Editing a minibinder against a Streptomyces cellulose-binding protein

The target is a cellulose binding domain-containing protein from Streptomyces, possibly just one domain of it. The structures and binding effects described here, however plausible, are computed rather than measured.

Target sequence: TPTPTPTDGACTASYRTVSSWQGGYQAEVTVKNTGSAALTGWSVDWDLGGATIASLWNGTLTTAQGRATVRNAAFNGSLSPGATVSFGFTANGTAGTPAPHCAAG

Starting design, 82 residues: NNKLSSKKAKRLFRKVKRKIRKDGEYDADDAVLIAALRVPKDGETKFLLIVQAPKISSGLMHALSYMIDKNGNDIELVYKSQ

Predicted complex (target, then binder):
Amino acid sequence: TPTPTPTDGACTASYRTVSSWQGGYQAEVTVKNTGSAALTGWSVDWDLGGATIASLWNGTLTTAQGRATVRNAAFNGSLSPGATVSFGFTANGTAGTPAPHCAAG
Amino acid sequence: NNKLSSKKAKRLFRKVKRKIRKDGEYDADDAVLIAALRVPKDGETKFLLIVQAPKISSGLMHALSYMIDKNGNDIELVYKSQ
Repeated sequence: TPTPTPTDGACTASYRTVSSWQGGYQAEVTVKNTGSAALTGWSVDWDLGGATIASLWNGTLTTAQGRATVRNAAFNGSLSPGATVSFGFTANGTAGTPAPHCAAG
Repeated sequence: NNKLSSKKAKRLFRKVKRKIRKDGEYDADDAVLIAALRVPKDGETKFLLIVQAPKISSGLMHALSYMIDKNGNDIELVYKSQ
């Protein structure tokens, strides 16, 4: 089940495991503009729980101190009110259900 | 590390492109391989290929995942992005 983290009105992110296997998984994160103004960029961060991201698409990844931060790609940062966009990844480790945090900008 | 060699990944990707073309929903000619992994699934080793391809109806890029049996023969679309 996705576990979105509420924000103070700009955006939310929903996280789900698409498929898992021993030692790895594929996940999808969906960003929704929950505000009344268009976004010009977004970022999502979450706790990796010891996992290591192997491949990621539709976003730009940085990792630090066991957390992943994904910022929009050049082509998907503009997001009208109520609209969604998603990115995905594969990871090595055990699938979890983190509570992702979404921020505008 | 469960990554496939470049040679094996290219061979499986060609098979996946043929399936994409046959199914007709996405443009196989513009498909891009994102990842190719050996995964343990259902008591055997299978292959997972992640590709991106434009949907013919919209021109927008979508991510697709294909699971392939150990012999490279049974290719199943198991995920497509919004």

The binder meets the target with four strands. Its Ile34, Ile50 and Ala63 lie against target Trp57, while its Val39, Pro40 and Leu48 gather at target Trp21, with Pro40 also reaching target Gln22. Binder Leu37 rests on target Thr90. Binder Lys41 hydrogen-bonds to the backbone of target Ser20, Gln52 to target Asn58, and Ser65 to target Gln26. Binder Tyr79 covers target Val18 and Glu28 and hydrogen-bonds to the latter. All edits are to the binder, each trial building on the best design so far and being compared with it.

Trial 1. With N2T and Q82V, the predicted hold on the target loosens. Both sit in terminal loops. Asn2 grazes target Trp21, whereas Thr2 makes no lasting contact. Gln82 brushes target Glu28, and Val82 brushes it and target Ser86. Binder Asn1 gains contact with target Trp21 and a hydrogen bond to target Asn92, so the contacts do not readily explain the decline. Neither edit is kept.

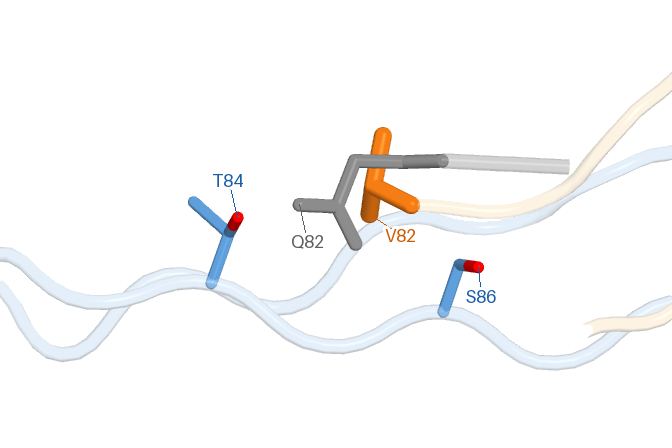
Q82V near target Thr84 and Ser86, with the old side chain gray, the new one orange and target residues blue, as in all the close-ups. Throughout, dashed lines are the polar contacts of just the one model drawn; only those that persist from model to model count as bonds in the text.

Trial 2. In the mutant carrying A35P and H62Y, predicted binding is greatly diminished. Ala35 in strand 1 only skims target Ser55, and His62 in strand 3 has no persistent contact, yet the variant cannot be placed reliably on the target. Proline lacks a backbone NH and may disrupt the strand beside binder Ile34, though Tyr62 could also be responsible. Both are discarded.

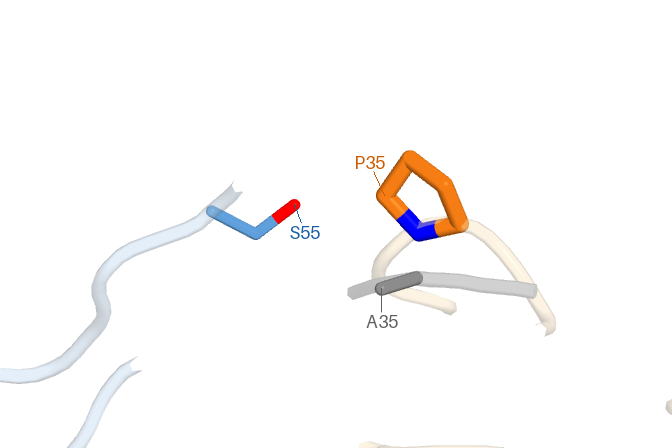
A35P beside target Ser55.

Trial 3. P40H with K41N appears strongly detrimental to predicted binding. In strand 1, Pro40 lies against target Trp21 and Gln22, and Lys41 bonds to the backbone of target Ser20. The variant has no dependable binding position. Asparagine may be too short to replace lysine's bond, or histidine may fit poorly beside the tryptophan. The starting design stays.

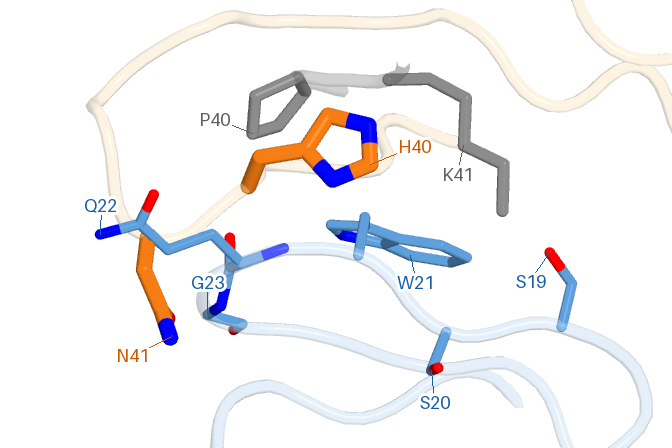
P40H and K41N near target Ser20, Trp21 and Gln22, with the variant laid onto the earlier design's pose.

Trial 4. For modelled binding, L37W with Y79K is highly detrimental. The variant's placement is too uncertain to assign contacts. Tryptophan is much bulkier than the strand 1 leucine resting on target Thr90. In strand 4, lysine could in principle pair with target Glu28, but it gives up the ring that covers that residue and target Val18. Either change could account for the loss, and neither is kept.

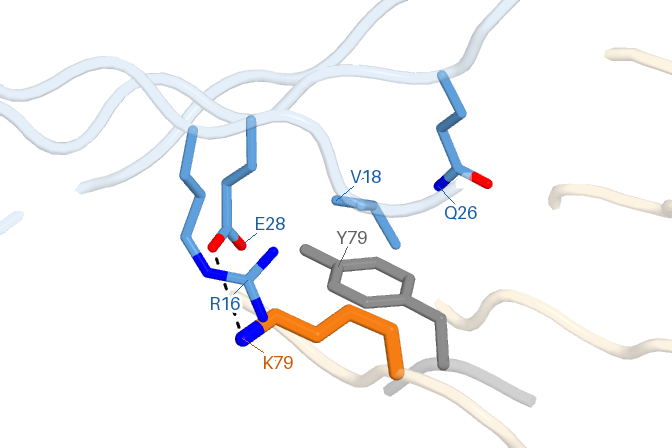
Y79K among target Arg16, Val18, Gln26 and Glu28.

Trial 5. Next come S65N and Y79N: predicted binding worsens sharply. Ser65 in strand 3 bonds to target Gln26, and Tyr79 to target Glu28. Asparagine can also form hydrogen bonds, but it is larger than serine and much shorter than tyrosine, so the spacing may be wrong at either site. No convincing complex emerges, and both edits are dropped.

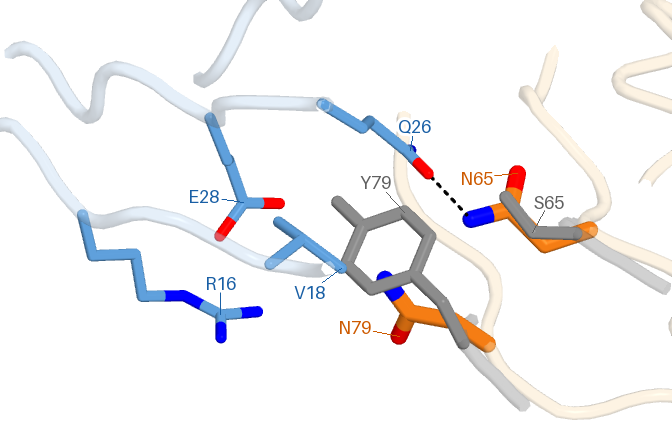
S65N and Y79N facing target Arg16, Val18, Gln26 and Glu28.

Trial 6. With V39I and A63T, the predicted hold tightens greatly. The partners stay the same: Ile39 in strand 1 meets target Trp21, and Thr63 in strand 3 meets target Trp57. Each side chain grows a little, plausibly filling space against a broad indole ring, and threonine also suits a strand better than alanine does. Their separate contributions are unknown. Both are carried forward in the best design so far.

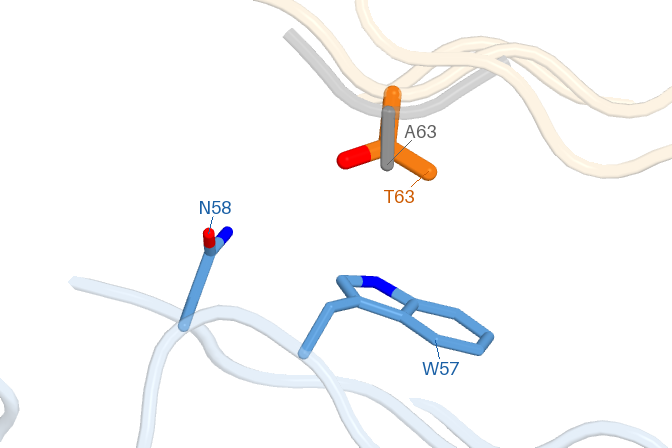
A63T beside target Trp57 and Asn58.

Trial 7. The K3I and L48S mutant shows much diminished binding in the prediction. Lys3 is a loop residue without a regular target partner, whereas Leu48 in strand 2 lies against target Trp21. Shrinking it to a polar serine removes a hydrophobic surface, which is the likelier, though not isolated, reason that the variant finds no reliable position. Neither edit is kept.

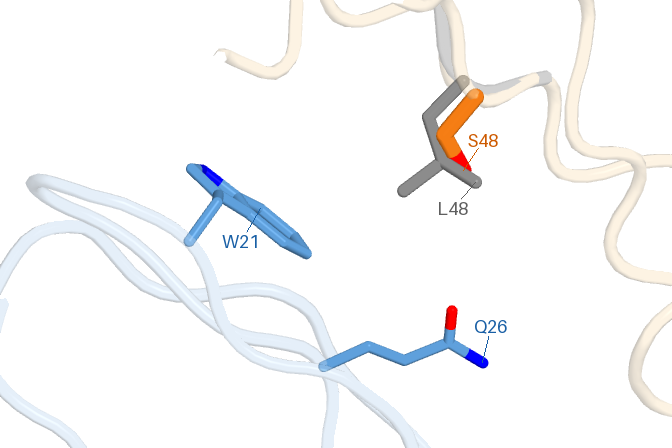
L48S near target Trp21 and Gln26.

Trial 8. P40A with I50V appears beneficial to predicted binding. Where Pro40 rested against target Trp21 and Gln22, Ala40 makes a backbone-to-backbone hydrogen bond with Gln22, perhaps because replacing proline frees a backbone NH. Val50 in strand 2 maintains the contact with target Trp57 using a smaller side chain. The new bond is an attractive explanation, but the edits are not tested apart. Both join the best design so far.

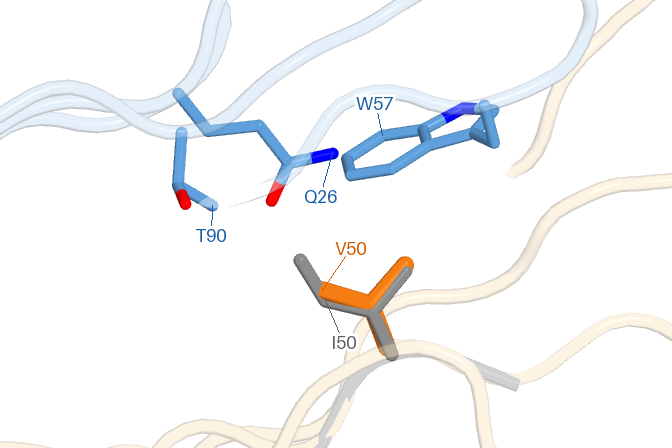
I50V near target Gln26, Trp57 and Thr90.

Trial 9. For computed binding, K41M with M67L is severely detrimental. Lys41 now lies along target Trp21 as well as bonding to the backbone of target Ser20. Methionine offers similar length but no charged, hydrogen-bonding tip. Met67 in strand 3 only grazes target Ser19, so the lysine seems the greater loss. The variant's position cannot be established, and both edits are dropped.

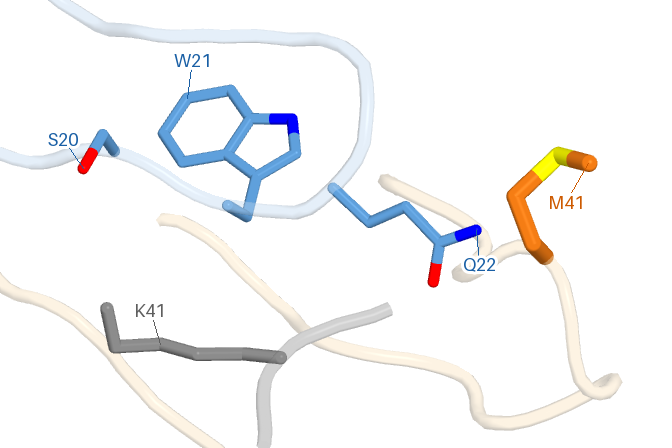
K41M near target Ser20, Trp21 and Gln22, superimposed on the earlier design's pose.

Trial 10. The edits here are I34F and K41F: predicted binding worsens greatly. In strand 1, Phe34 still meets target Trp57, as Ile34 does. Phe41, however, only brushes target Ser20 and Trp21, losing lysine's hydrogen bond and close packing. This again suggests that hydrophobic bulk cannot replace the lysine, although the ring at 34 may also fit less well. Neither is kept.

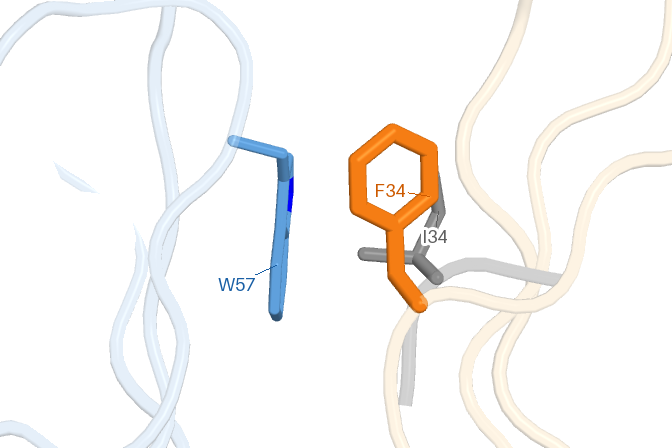
I34F beside target Trp57.

Trial 11. With L37R and S65I, the modelled hold loosens drastically. Arginine brings a long, charged chain to the spot where leucine rests on target Thr90. Isoleucine removes the hydroxyl available for bonding to target Gln26 and adds bulk. Either could be why no trustworthy arrangement of the pair is found. Leu37 and Ser65 remain.

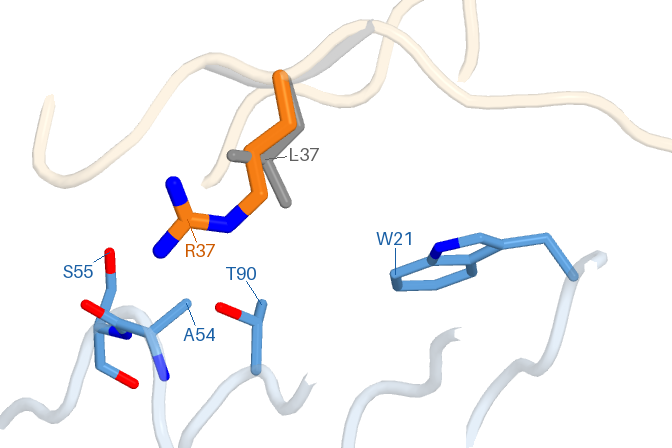
L37R near target Trp21, Ser55 and Thr90, shown on the earlier design's pose.

Trial 12. In the A40I and Y79I mutant, predicted binding is diminished. Ile40 preserves the backbone bond with target Gln22, so that bond does not require alanine. Ile79 still covers target Val18 but loses tyrosine's packing and hydrogen bond with target Glu28. Binder Ser81 picks up a bond to Glu28, which may partly compensate. The missing tyrosine is the more visible cost, and both edits are discarded.

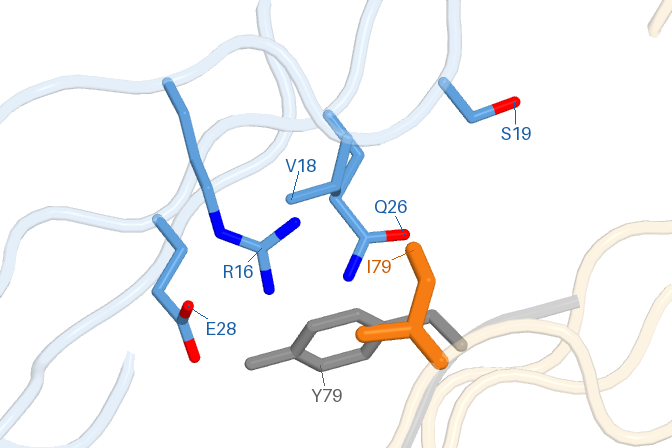
Y79I among target Arg16, Val18, Gln26 and Glu28.

Trial 13. S5N with S58T appears essentially inconsequential for predicted binding. Both are loop positions with no sustained target contact before or after, and exchanging small polar side chains there would be expected to matter little. The best design so far keeps its serines.

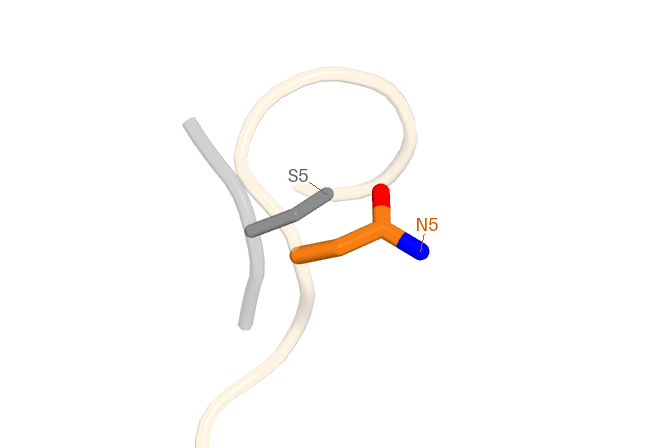
S5N, with no target residue close enough to be drawn.

Trial 14. For predicted binding, L48Q with T63I is very detrimental. The variant has no credible docked position. Glutamine puts a polar amide where leucine meets target Trp21, echoing the earlier serine substitution. Isoleucine enlarges the side chain against target Trp57 and may crowd it. The blame cannot be divided, and neither edit is kept.

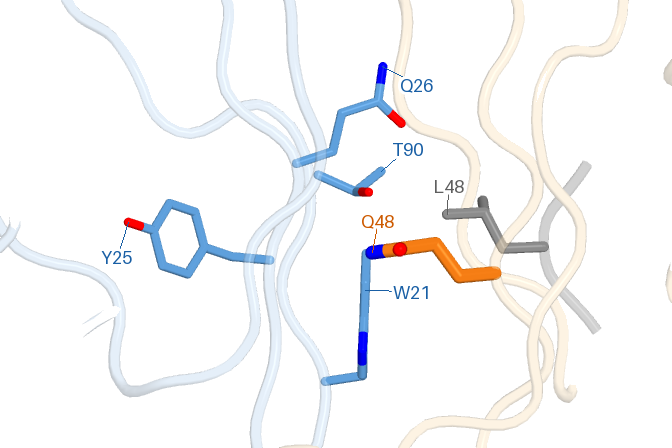
L48Q near target Trp21, Tyr25, Gln26 and Thr90, overlaid on the earlier design's pose.

Trial 15. Now L48K is paired with Q52T: computed binding worsens steeply. Lysine brings a charge to leucine's hydrophobic contact with target Trp21. Also in strand 2, threonine may be too short to reproduce the hydrogen bond from Gln52 to target Asn58. The complex is too uncertain to show which matters more, and both edits are dropped.

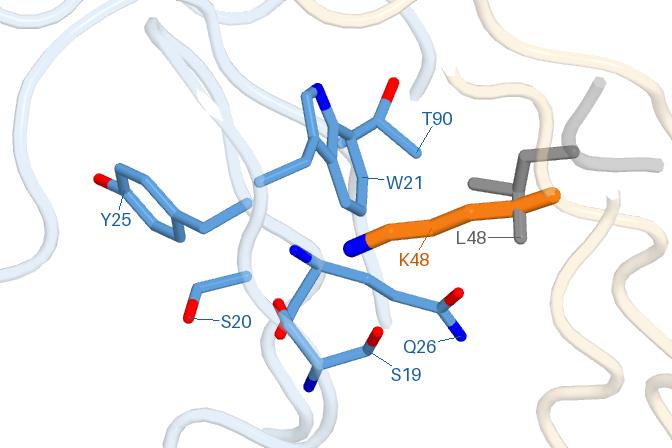
L48K near target Ser20, Trp21 and Gln26, placed on the earlier design's pose.

Trial 16. With K41E and V50I, the predicted hold loosens. Ile50 restores the original side chain and still meets target Trp57. Glu41 merely grazes target Ser20, giving up the backbone bond and the contact with target Trp21, though binder Leu37 now reaches that ring. A carboxylate cannot donate a hydrogen bond as lysine does, which may explain the decline, but undoing I50V could contribute. Neither is kept.

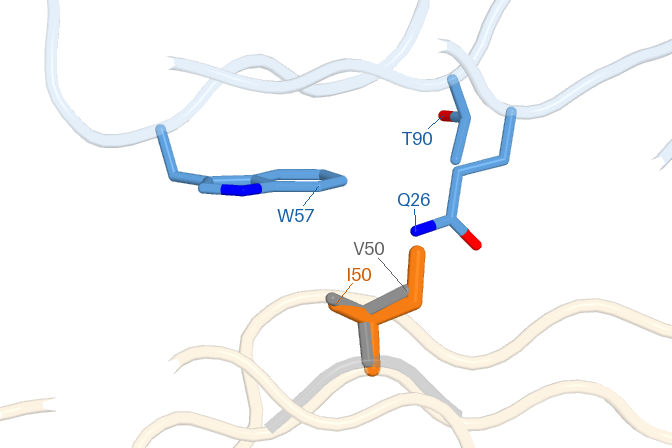
V50I near target Gln26, Trp57 and Thr90.

Trial 17. The I34M and I39Y mutant has greatly diminished binding in the model. Met34 still meets target Trp57 and Tyr39 still meets target Trp21, so lost partners do not explain the result. Compact, branched isoleucine may simply fit these rings better than flexible methionine or bulky tyrosine. Both isoleucines stay.

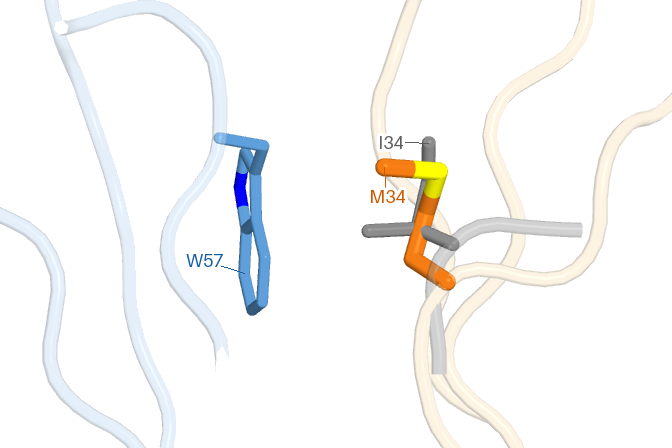
I34M beside target Trp57.

Trial 18. L48F with V50N appears highly detrimental to predicted binding. Phenylalanine remains hydrophobic but is larger than the leucine against target Trp21, while asparagine makes valine's contact with target Trp57 polar. No reliable complex results. Shape may matter at 48 as well as hydrophobicity, although Asn50 alone could cause the loss. Both are discarded.

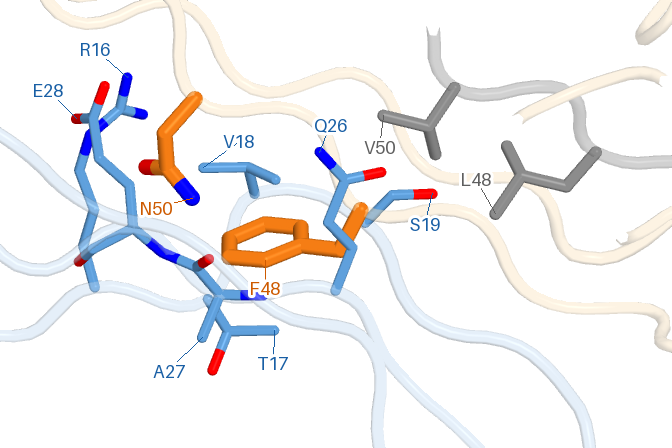
L48F and V50N with target Val18, Ser19, Gln26 and Glu28, the variant laid onto the earlier design's pose.

Trial 19. For modelled binding, T63M with S65T is strongly detrimental. Methionine is much longer than the threonine against target Trp57. Thr65 retains a hydroxyl that might bond to target Gln26, but adds a methyl group. The variant cannot be positioned with confidence, possibly because this part of strand 3 has little spare room. Neither edit is kept.

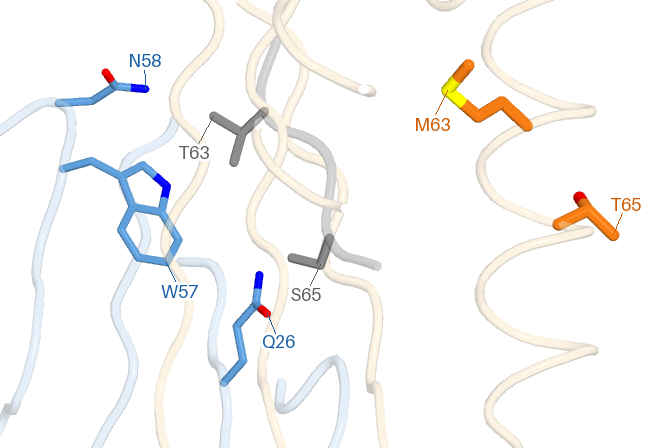
T63M and S65T near target Gln26, Trp57 and Asn58, superimposed on the earlier design's pose.

The best design overall comes from trial 8 and carries V39I, P40A, I50V and A63T. It is predicted to bind far better than the start, with a confidently modelled interface.

Final design: NNKLSSKKAKRLFRKVKRKIRKDGEYDADDAVLIAALRIAKDGETKFLLVVQAPKISSGLMHTLSYMIDKNGNDIELVYKSQ

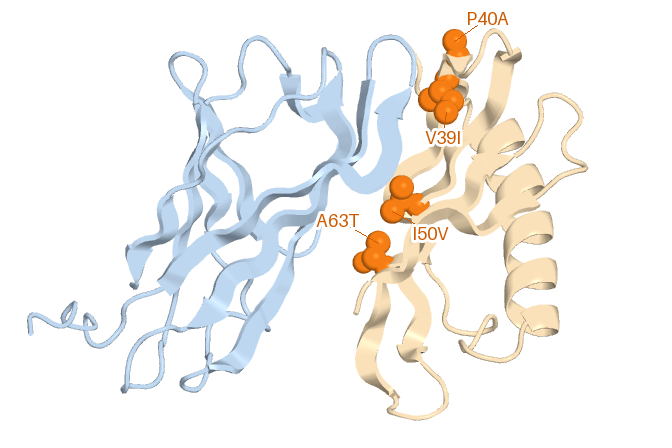
The whole final complex, with the target pale blue, the binder pale orange and side chains that differ from the start as orange spheres.

The predictions favor closely fitted, modestly sized side chains around the target's two tryptophans: binder Ile39 and Leu48 at Trp21, and binder Ile34, Val50 and Thr63 at Trp57, with Leu37 on target Thr90. Around these they favor a residue at 40 whose backbone can bond to target Gln22, as alanine's does, and lysine at 41 to reach the target's Ser20 backbone while lying along Trp21. They also favor a small serine at 65 for target Gln26, glutamine at 52 for target Asn58, and tyrosine at 79, whose ring and hydroxyl serve target Val18 and Glu28 together.

Because every trial pairs two edits, these preferences are inferences. The predictions argue against polar or charged replacements at 48 and 50, bulkier side chains at 37, 63 and 65, aromatic rings at 34, 39 and 48, proline at 35, and giving up Lys41 or Tyr79. The favored designs cover the tryptophans snugly and preserve the hydrogen bonds around them.